The target is a DUF861 domain-containing protein from Oceanospirillaceae, or possibly one domain of it: MKAVYIDQVVSFDEQPIPMEKFVTPPERLLKGDPEQAIATYVEGEQGRLIAGMWQSEPGKWKAVSERREFCYIISGDLIISDAKGGQKRYKTGDSFMLPYGFDGYWEVIETCQKYYVILQD

The starting design is a 64-residue minibinder: MRLTLRELRRRLRRLERRRSSGDRYVVYVPVSSPYFAAEISEESLREVEPELEERGDAEIYRVR

This is the structural model for those sequences.
């Protein structure tokens, strides 16, 4: 292992980058017209490790994940749910982990920003 | 070897700007829950398909 030092530490808050527009495919959209945006701060491990910031306006969409994702809600109000009637609501300051294989829905109630870390094969 | 999301987006944006005739395809590449989207020709799709297959998470739809 080769050591790395402070210049390789990536700060999100102190080094803001512009958010770029992202979309929900129409086939997955259930409610609203959520404008979404992402700033990618880390893309390591040949694309297996991705981290950054995400923002979405209110809306609801179908989400199927083949990745593991940590989420910290900087601000907002959202509901994560599945087709079996389960749901969990998260607000400013909450954190959660989407497991590999999550099949369900995201619904943003109030404009939401999060930090995210994704691990994918 | 997998392209990074940034590299793939850059390449798809270049392919999106090419003029073409024939069939067009929309390529969706996920990050968190949202997707980067690019509409490209069949010729361009064939050019980038190895990178898309290596990722395994892209969704490709024929336009019309």
């Amino acid at each position: 292992m080769k050591a790395v030092y402070i210049d390789q530490v990536v700060s999100f808050d102190e080094q803001p980058i512009p958010m770029e527009k992202f979309v929900t495919p129409p086939e997955r959209l259930l409610k609203g017209d959520p404008e979404q945006a992402i700033a990618t701060y880390v893309e390591g491990e040949q694309g297996r490790l991705i981290a950054g910031m995400w923002q979405s306006e209110p809306g609801k969409w179908k989400a199927v994940s083949e990745r593991r994702e940590f989420c910290y809600i900087i601000s907002g109000d959202l509901i994560i749910s599945d087709a079996k009637g389960g749901q969990k609501r998260y607000k400013t300051g909450d954190s959660f982990m989407l497991p590999y294989g999550f099949d369900g829905y995201w619904e943003v109630i109030e404009t939401c920003q999060k930090y995210y870390v994704i691990l994918q094969d | 070897m997998r392209l990074t999301l940034r590299e793939l987006r850059r390449r798809l944006r270049r392919l999106e700007r090419r003029r073409s005739s024939g069939d067009r395809y929309v390529v969706y590449v996920p990050v968190s829950s949202p997707y980067f989207a690019a509409e490209i020709s069949e010729e361009s799709l064939r050019e980038v398909e190895p990178e898309l297959e290596e990722r395994g998470d892209a969704e490709i739809y024929r336009v019309r």

The site on the target is built mostly from strands. It mixes hydrophobic and aromatic residues, such as Phe22, Val23, Ile38, Trp54, Trp61 and Tyr116, with charged ones, such as Glu20, Arg28, Glu43 and Arg67. All structures and outcomes here are predictions from a structural model, plausible but not checked by experiment.

Each variant is made from the best design so far, called the reference, and compared with it. Mutated residues belong to the binder, and the partners they touch belong to the target. The first reference is the starting design, which the model cannot place on the target with confidence, so its residues have no contacts to describe.

The first variant, Y35R, trades an aromatic ring in the binder's second strand for a long, positive side chain. Predicted binding is reduced, and the binder's placement remains uncertain.

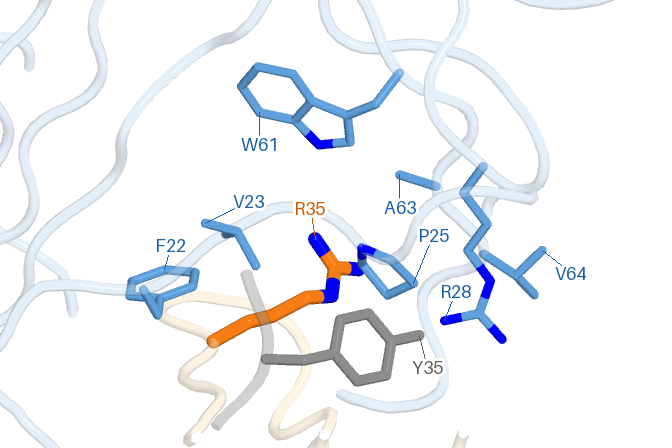
Y35R near the target's Val23, Pro25 and Arg28, with the old side chain in gray, the new one in orange and target residues in blue. Each close-up shows one of several predicted models, with close polar atoms joined by dashes; the text goes by what most predictions agree on, which may be fewer bonds.

S33E puts a negative charge in the loop between the binder's first two strands. It is predicted to impair binding, again with no reliable pose to say why.

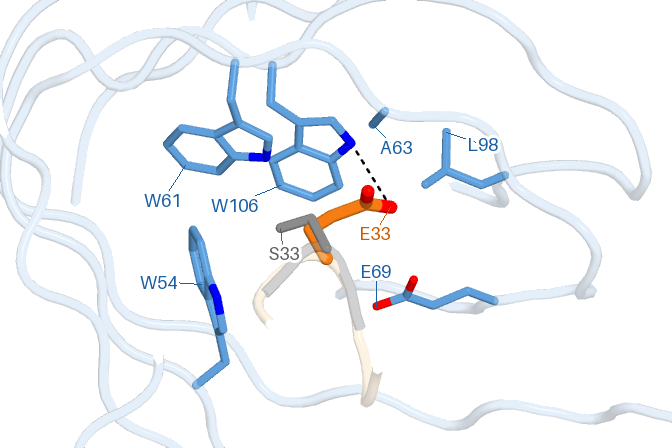
S33E with the target's Trp54, Trp61 and Trp106.

S33R gives the same loop position a positive charge. This variant comes out behind in the prediction and is still not firmly placed. Neither charge helps in this background.

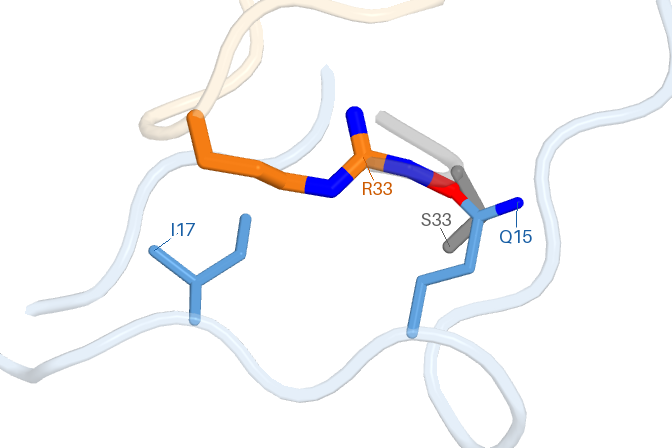
S33R with the target's Gln15 and Ile17, the old binder overlaid on the new pose.

V31D replaces a small hydrophobic residue in the first strand with an acid. Predicted binding is weaker. Aspartate is generally a poor strand former, but there are no dependable contacts to check an explanation against.

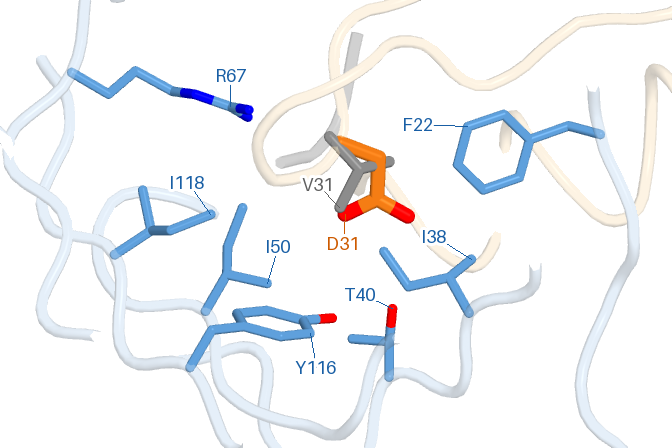
V31D with the target's Phe22, Ile38 and Tyr116.

R13K and Y35I come together, keeping a positive charge in the binder's helix and swapping the second-strand tyrosine for a branched aliphatic residue. The pair is predicted to impair binding. The pose stays unresolved, and neither mutation can be singled out.

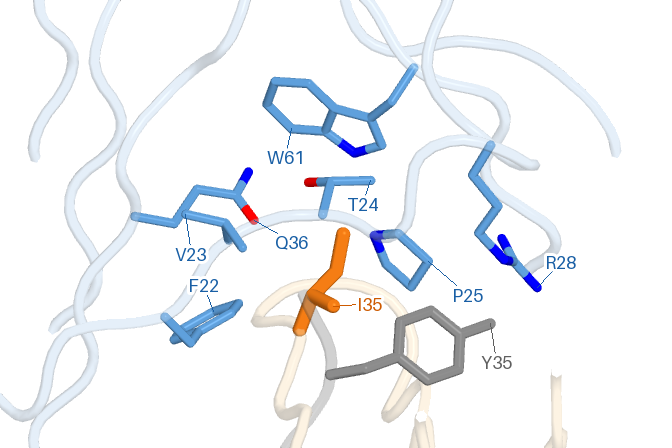
Y35I with the target's Val23, Pro25 and Arg28.

V31G removes a side chain from the first strand, while E59W puts a bulky ring in place of an acid in the third. Predicted binding is reduced, and the model still finds no convincing placement.

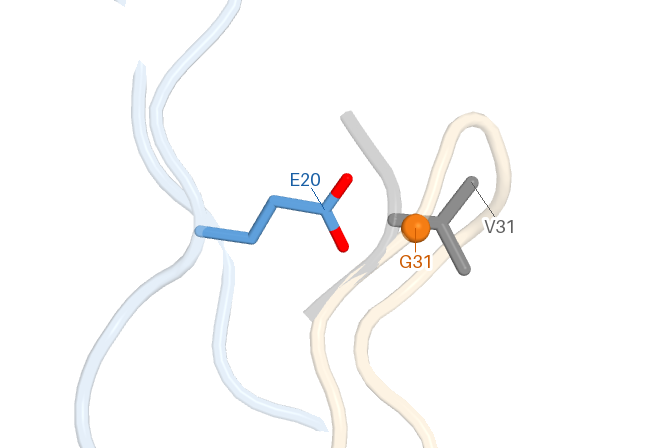
V31G with the target's Glu20, the old binder overlaid on the new pose.

Y28L exchanges a first-strand tyrosine for a smaller hydrophobic residue. It comes out behind in the prediction, with no trustworthy pose, so the starting design remains the reference.

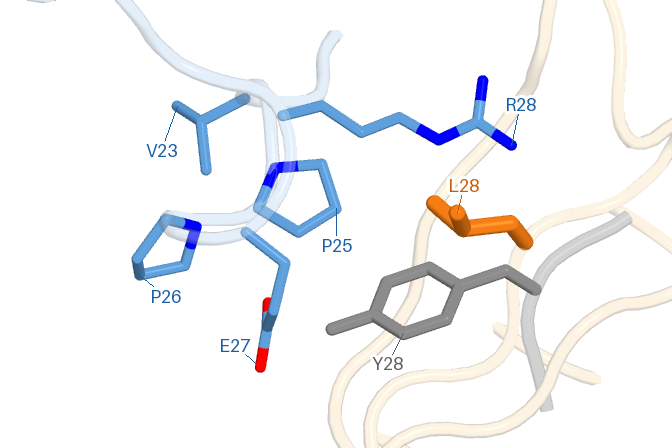
Y28L with the target's Val23, Pro25 and Pro26.

P34A replaces the proline at the start of the second strand with alanine. Predicted binding is improved, and the binder now takes up a defined position, with Ala34 resting on the target's Phe22 and Gln36. Proline restricts the backbone and lacks an amide hydrogen, so removing it may let this strand and the preceding loop fit against the target. This variant becomes the reference.

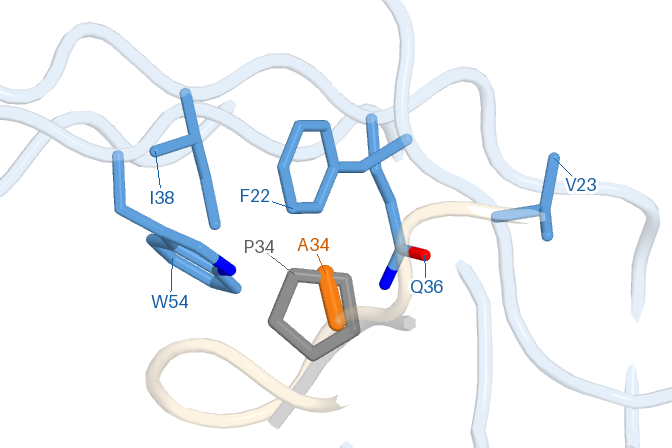
P34A with the target's Phe22, Gln36 and Ile38.

S33E is now made alongside Ala34. In the reference, the binder's Ser33 hydrogen-bonds to Trp54, shares a backbone hydrogen bond with Trp61, and packs against Trp61 and Trp106. With glutamate, predicted binding is stronger, and the mutation is kept.

Glu33 lies against Trp54 and Trp106, hydrogen-bonds to Trp61, forms a salt bridge with Arg67, and makes backbone hydrogen bonds with Gln36 and Trp54. Contacts shift nearby too: the binder's Ala34 reaches Ile38, and its Asp57 gives up Arg67 for a hydrogen bond to Gln120. Glutamate probably suits this pocket because its carbon stem can lie against the rings while its tip accepts hydrogen bonds. The same mutation was unfavorable next to Pro34, so its value depends on its neighbor.

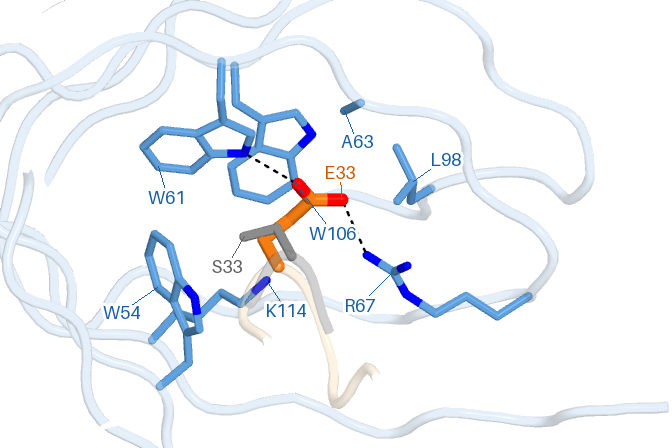
S33E with the target's Trp54, Trp61, Arg67 and Trp106.

E59D shortens a third-strand acid that forms a salt bridge with the target's Arg28. It is predicted to improve binding and is carried forward. Asp59 keeps the bridge, and the binder's Tyr28 gains a contact with Pro26. The shorter side chain may hold the charge pair with less freedom to move, though the contacts alone do not establish that.

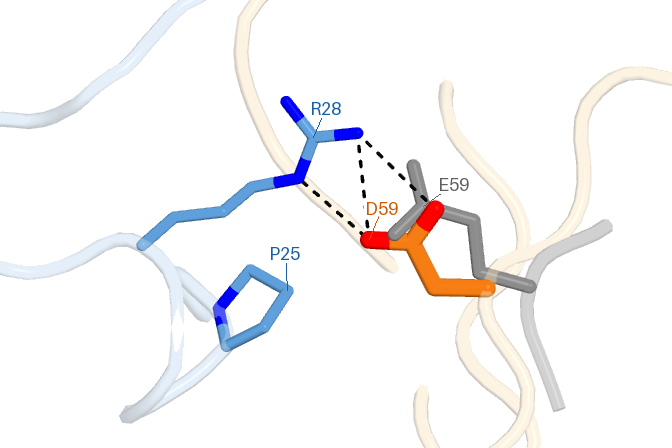
E59D with the target's Pro25 and Arg28.

V31E puts an acid where the binder's valine packs against Phe22, Ile38 and Tyr116. Predicted binding is much weaker, and the model can no longer place the binder reliably. The likely cause is the cost of burying a charge in a hydrophobic patch.

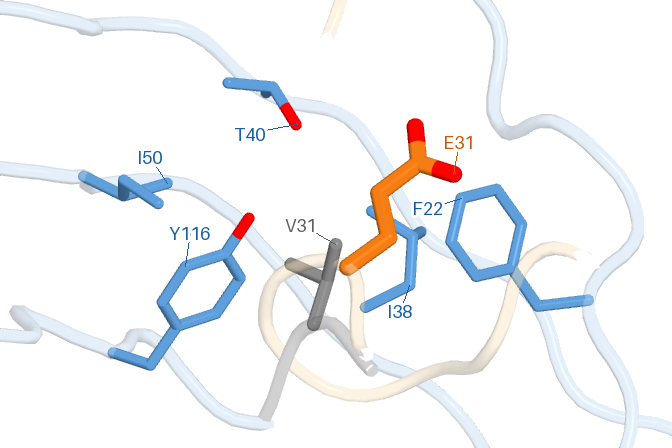
V31E with the target's Phe22, Ile38 and Tyr116, the variant overlaid on the earlier design's pose.

D59N keeps the shape of the aspartate paired with the target's Arg28 but removes its charge. The variant comes out behind in the prediction. Asn59 only grazes Arg28, and the binder's Tyr28 loses its contact with Pro26. Since both acids form the salt bridge and the amide cannot, negative charge appears to matter here.

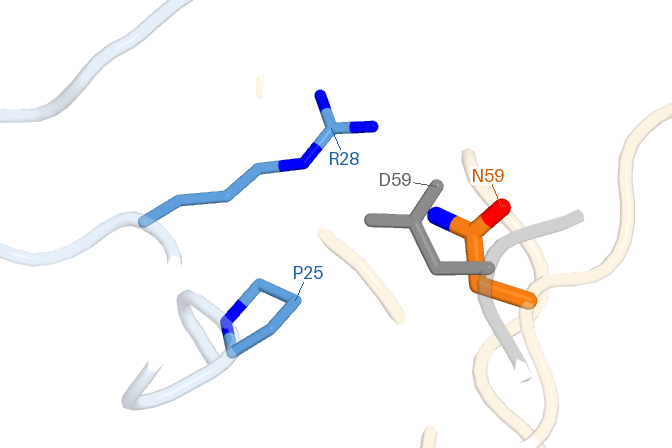
D59N with the target's Pro25 and Arg28.

E33R reverses the charge of the residue that sits among the three target tryptophans and pairs with Arg67. Predicted binding is sharply reduced. Arg33 still packs against all three rings, and even gains a hydrogen bond to Ser65 and a salt bridge with Glu69. However, the hydrogen bonds with Gln36, Trp54 and Trp61 are gone, as is the Arg67 bridge, and the binder's Arg55 ends up close to Arg67, a like charge. One new salt bridge apparently cannot make up for the disrupted network.

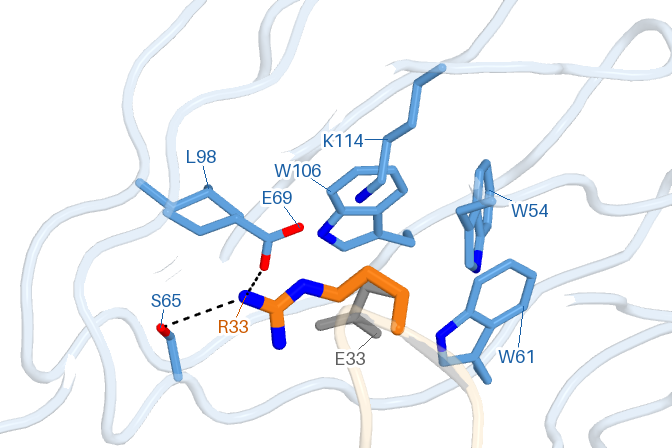
E33R with the target's Trp54, Trp61, Glu69 and Trp106.

P30Q and A37P remove a proline from the first strand and add one to the second. In the reference, Pro30 has no consistent partner and Ala37 only brushes Val23. Predicted binding is improved, and both mutations join the reference. Pro37 packs against Val23, Gln30 lightly touches Val64 and Arg67, and the binder's Leu5 gains a contact with Ile50. Extra hydrophobic contact or a change in backbone shape could be responsible, and the credit cannot be divided between the two mutations.

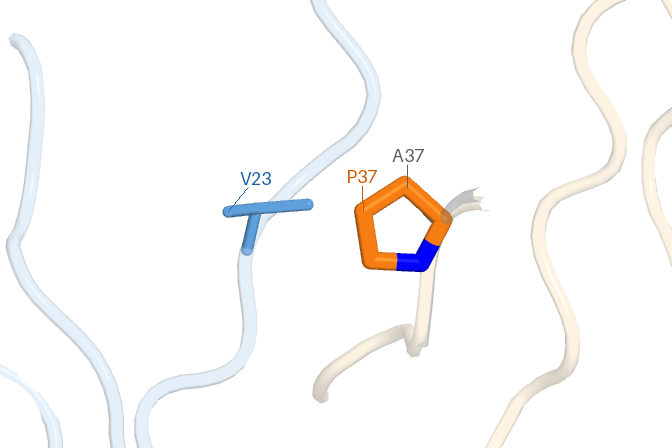
A37P with the target's Val23.

E33I places a hydrophobic residue in the tryptophan pocket. In the current reference, Glu33 packs against the three rings and keeps its hydrogen bonds with Gln36, Trp54 and Trp61, though it no longer pairs with Arg67. Predicted binding is weaker with isoleucine.

Ile33 touches all three tryptophans plus Ala63, but of the hydrogen bonds only a backbone one with Trp61 is left. The binder's Val31 also loses Tyr116, and its Ala34 loses Ile38. This aromatic pocket seems to need polar interactions as well as packing.

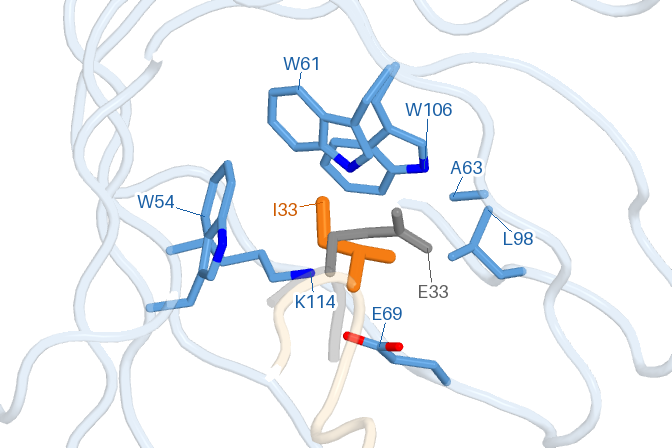
E33I with the target's Trp54, Trp61, Ala63 and Trp106.

T4I changes a threonine just before the binder's helix that rests against the target's Glu43. Predicted binding is essentially unchanged, so the reference stays. Ile4 makes the same contact, which suggests that the threonine's hydroxyl adds little.

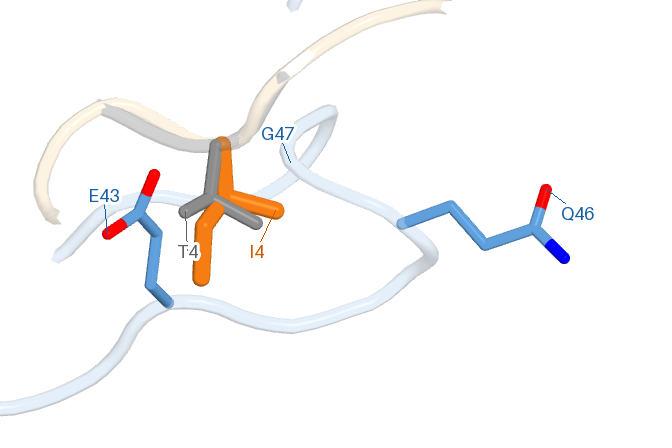
T4I with the target's Glu43, Gln46 and Gly47.

T4L changes that threonine again, this time together with F36Y, which adds a hydroxyl to a ring lying on the target's Phe22. The variant comes out about level in the prediction and is not kept. Leu4 touches Gln46 as well as Glu43, and Tyr36 stays on Phe22. The binder's Arg6 gains a salt bridge with Glu43 while its Leu5 loses Ile50, so small gains and losses may cancel.

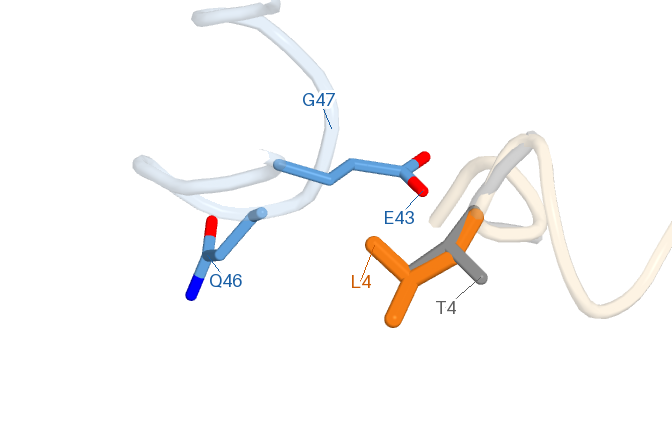
T4L with the target's Glu43, Gln46 and Gly47.

V31I adds one carbon to the valine packed against Phe22, Ile38 and Tyr116. Predicted binding is about the same, and valine is retained. Ile31 touches the same three residues, so the patch seems to accept either branched hydrophobic side chain without rewarding the extra bulk.

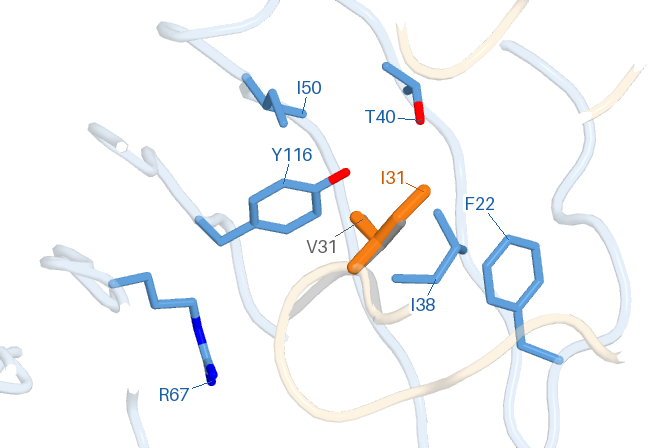
V31I with the target's Phe22, Ile38 and Tyr116.

The best design overall carries P30Q, S33E, P34A, A37P and E59D. Its predicted binding is far stronger than that of the starting design, and its interface is modelled with confidence: MRLTLRELRRRLRRLERRRSSGDRYVVYVQVSEAYFPAEISEESLREVEPELEERGDADIYRVR

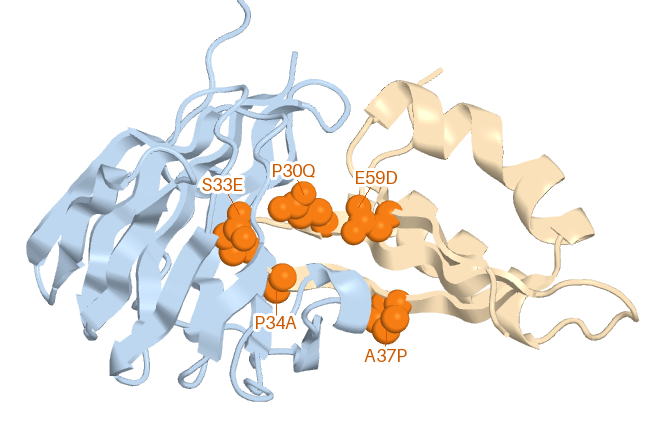
The final complex, with the target in pale blue, the binder in pale orange and the side chains that differ from the start as orange spheres.

Against this target, the predictions favor an interface centered on binder positions 31 to 37. Position 31 needs a branched hydrophobic residue, valine or isoleucine, for the target's Phe22, Ile38 and Tyr116. Position 34 does better with alanine than proline, and with alanine in place, position 33 favors glutamate, which both packs and hydrogen-bonds among the tryptophans. The binder's Ser32 adds hydrogen bonds to Glu69 and Lys114, and its Tyr35 pairs backbone to backbone with Val23 while reaching Pro25 and Arg28. An aromatic ring at 36 covers Phe22, and Pro37, tested only together with Gln30, rests on Val23.

Around this core, the predictions favor an acid at 59, preferably aspartate, opposite the target's Arg28. The binder's Arg9 and Arg13 pair with Glu20 in the final model, though neither was tested alone, and position 4 tolerates hydrophobic replacements. The choices to avoid are an acid at 31, arginine or isoleucine at 33, proline at 34, and the loss of negative charge at 59.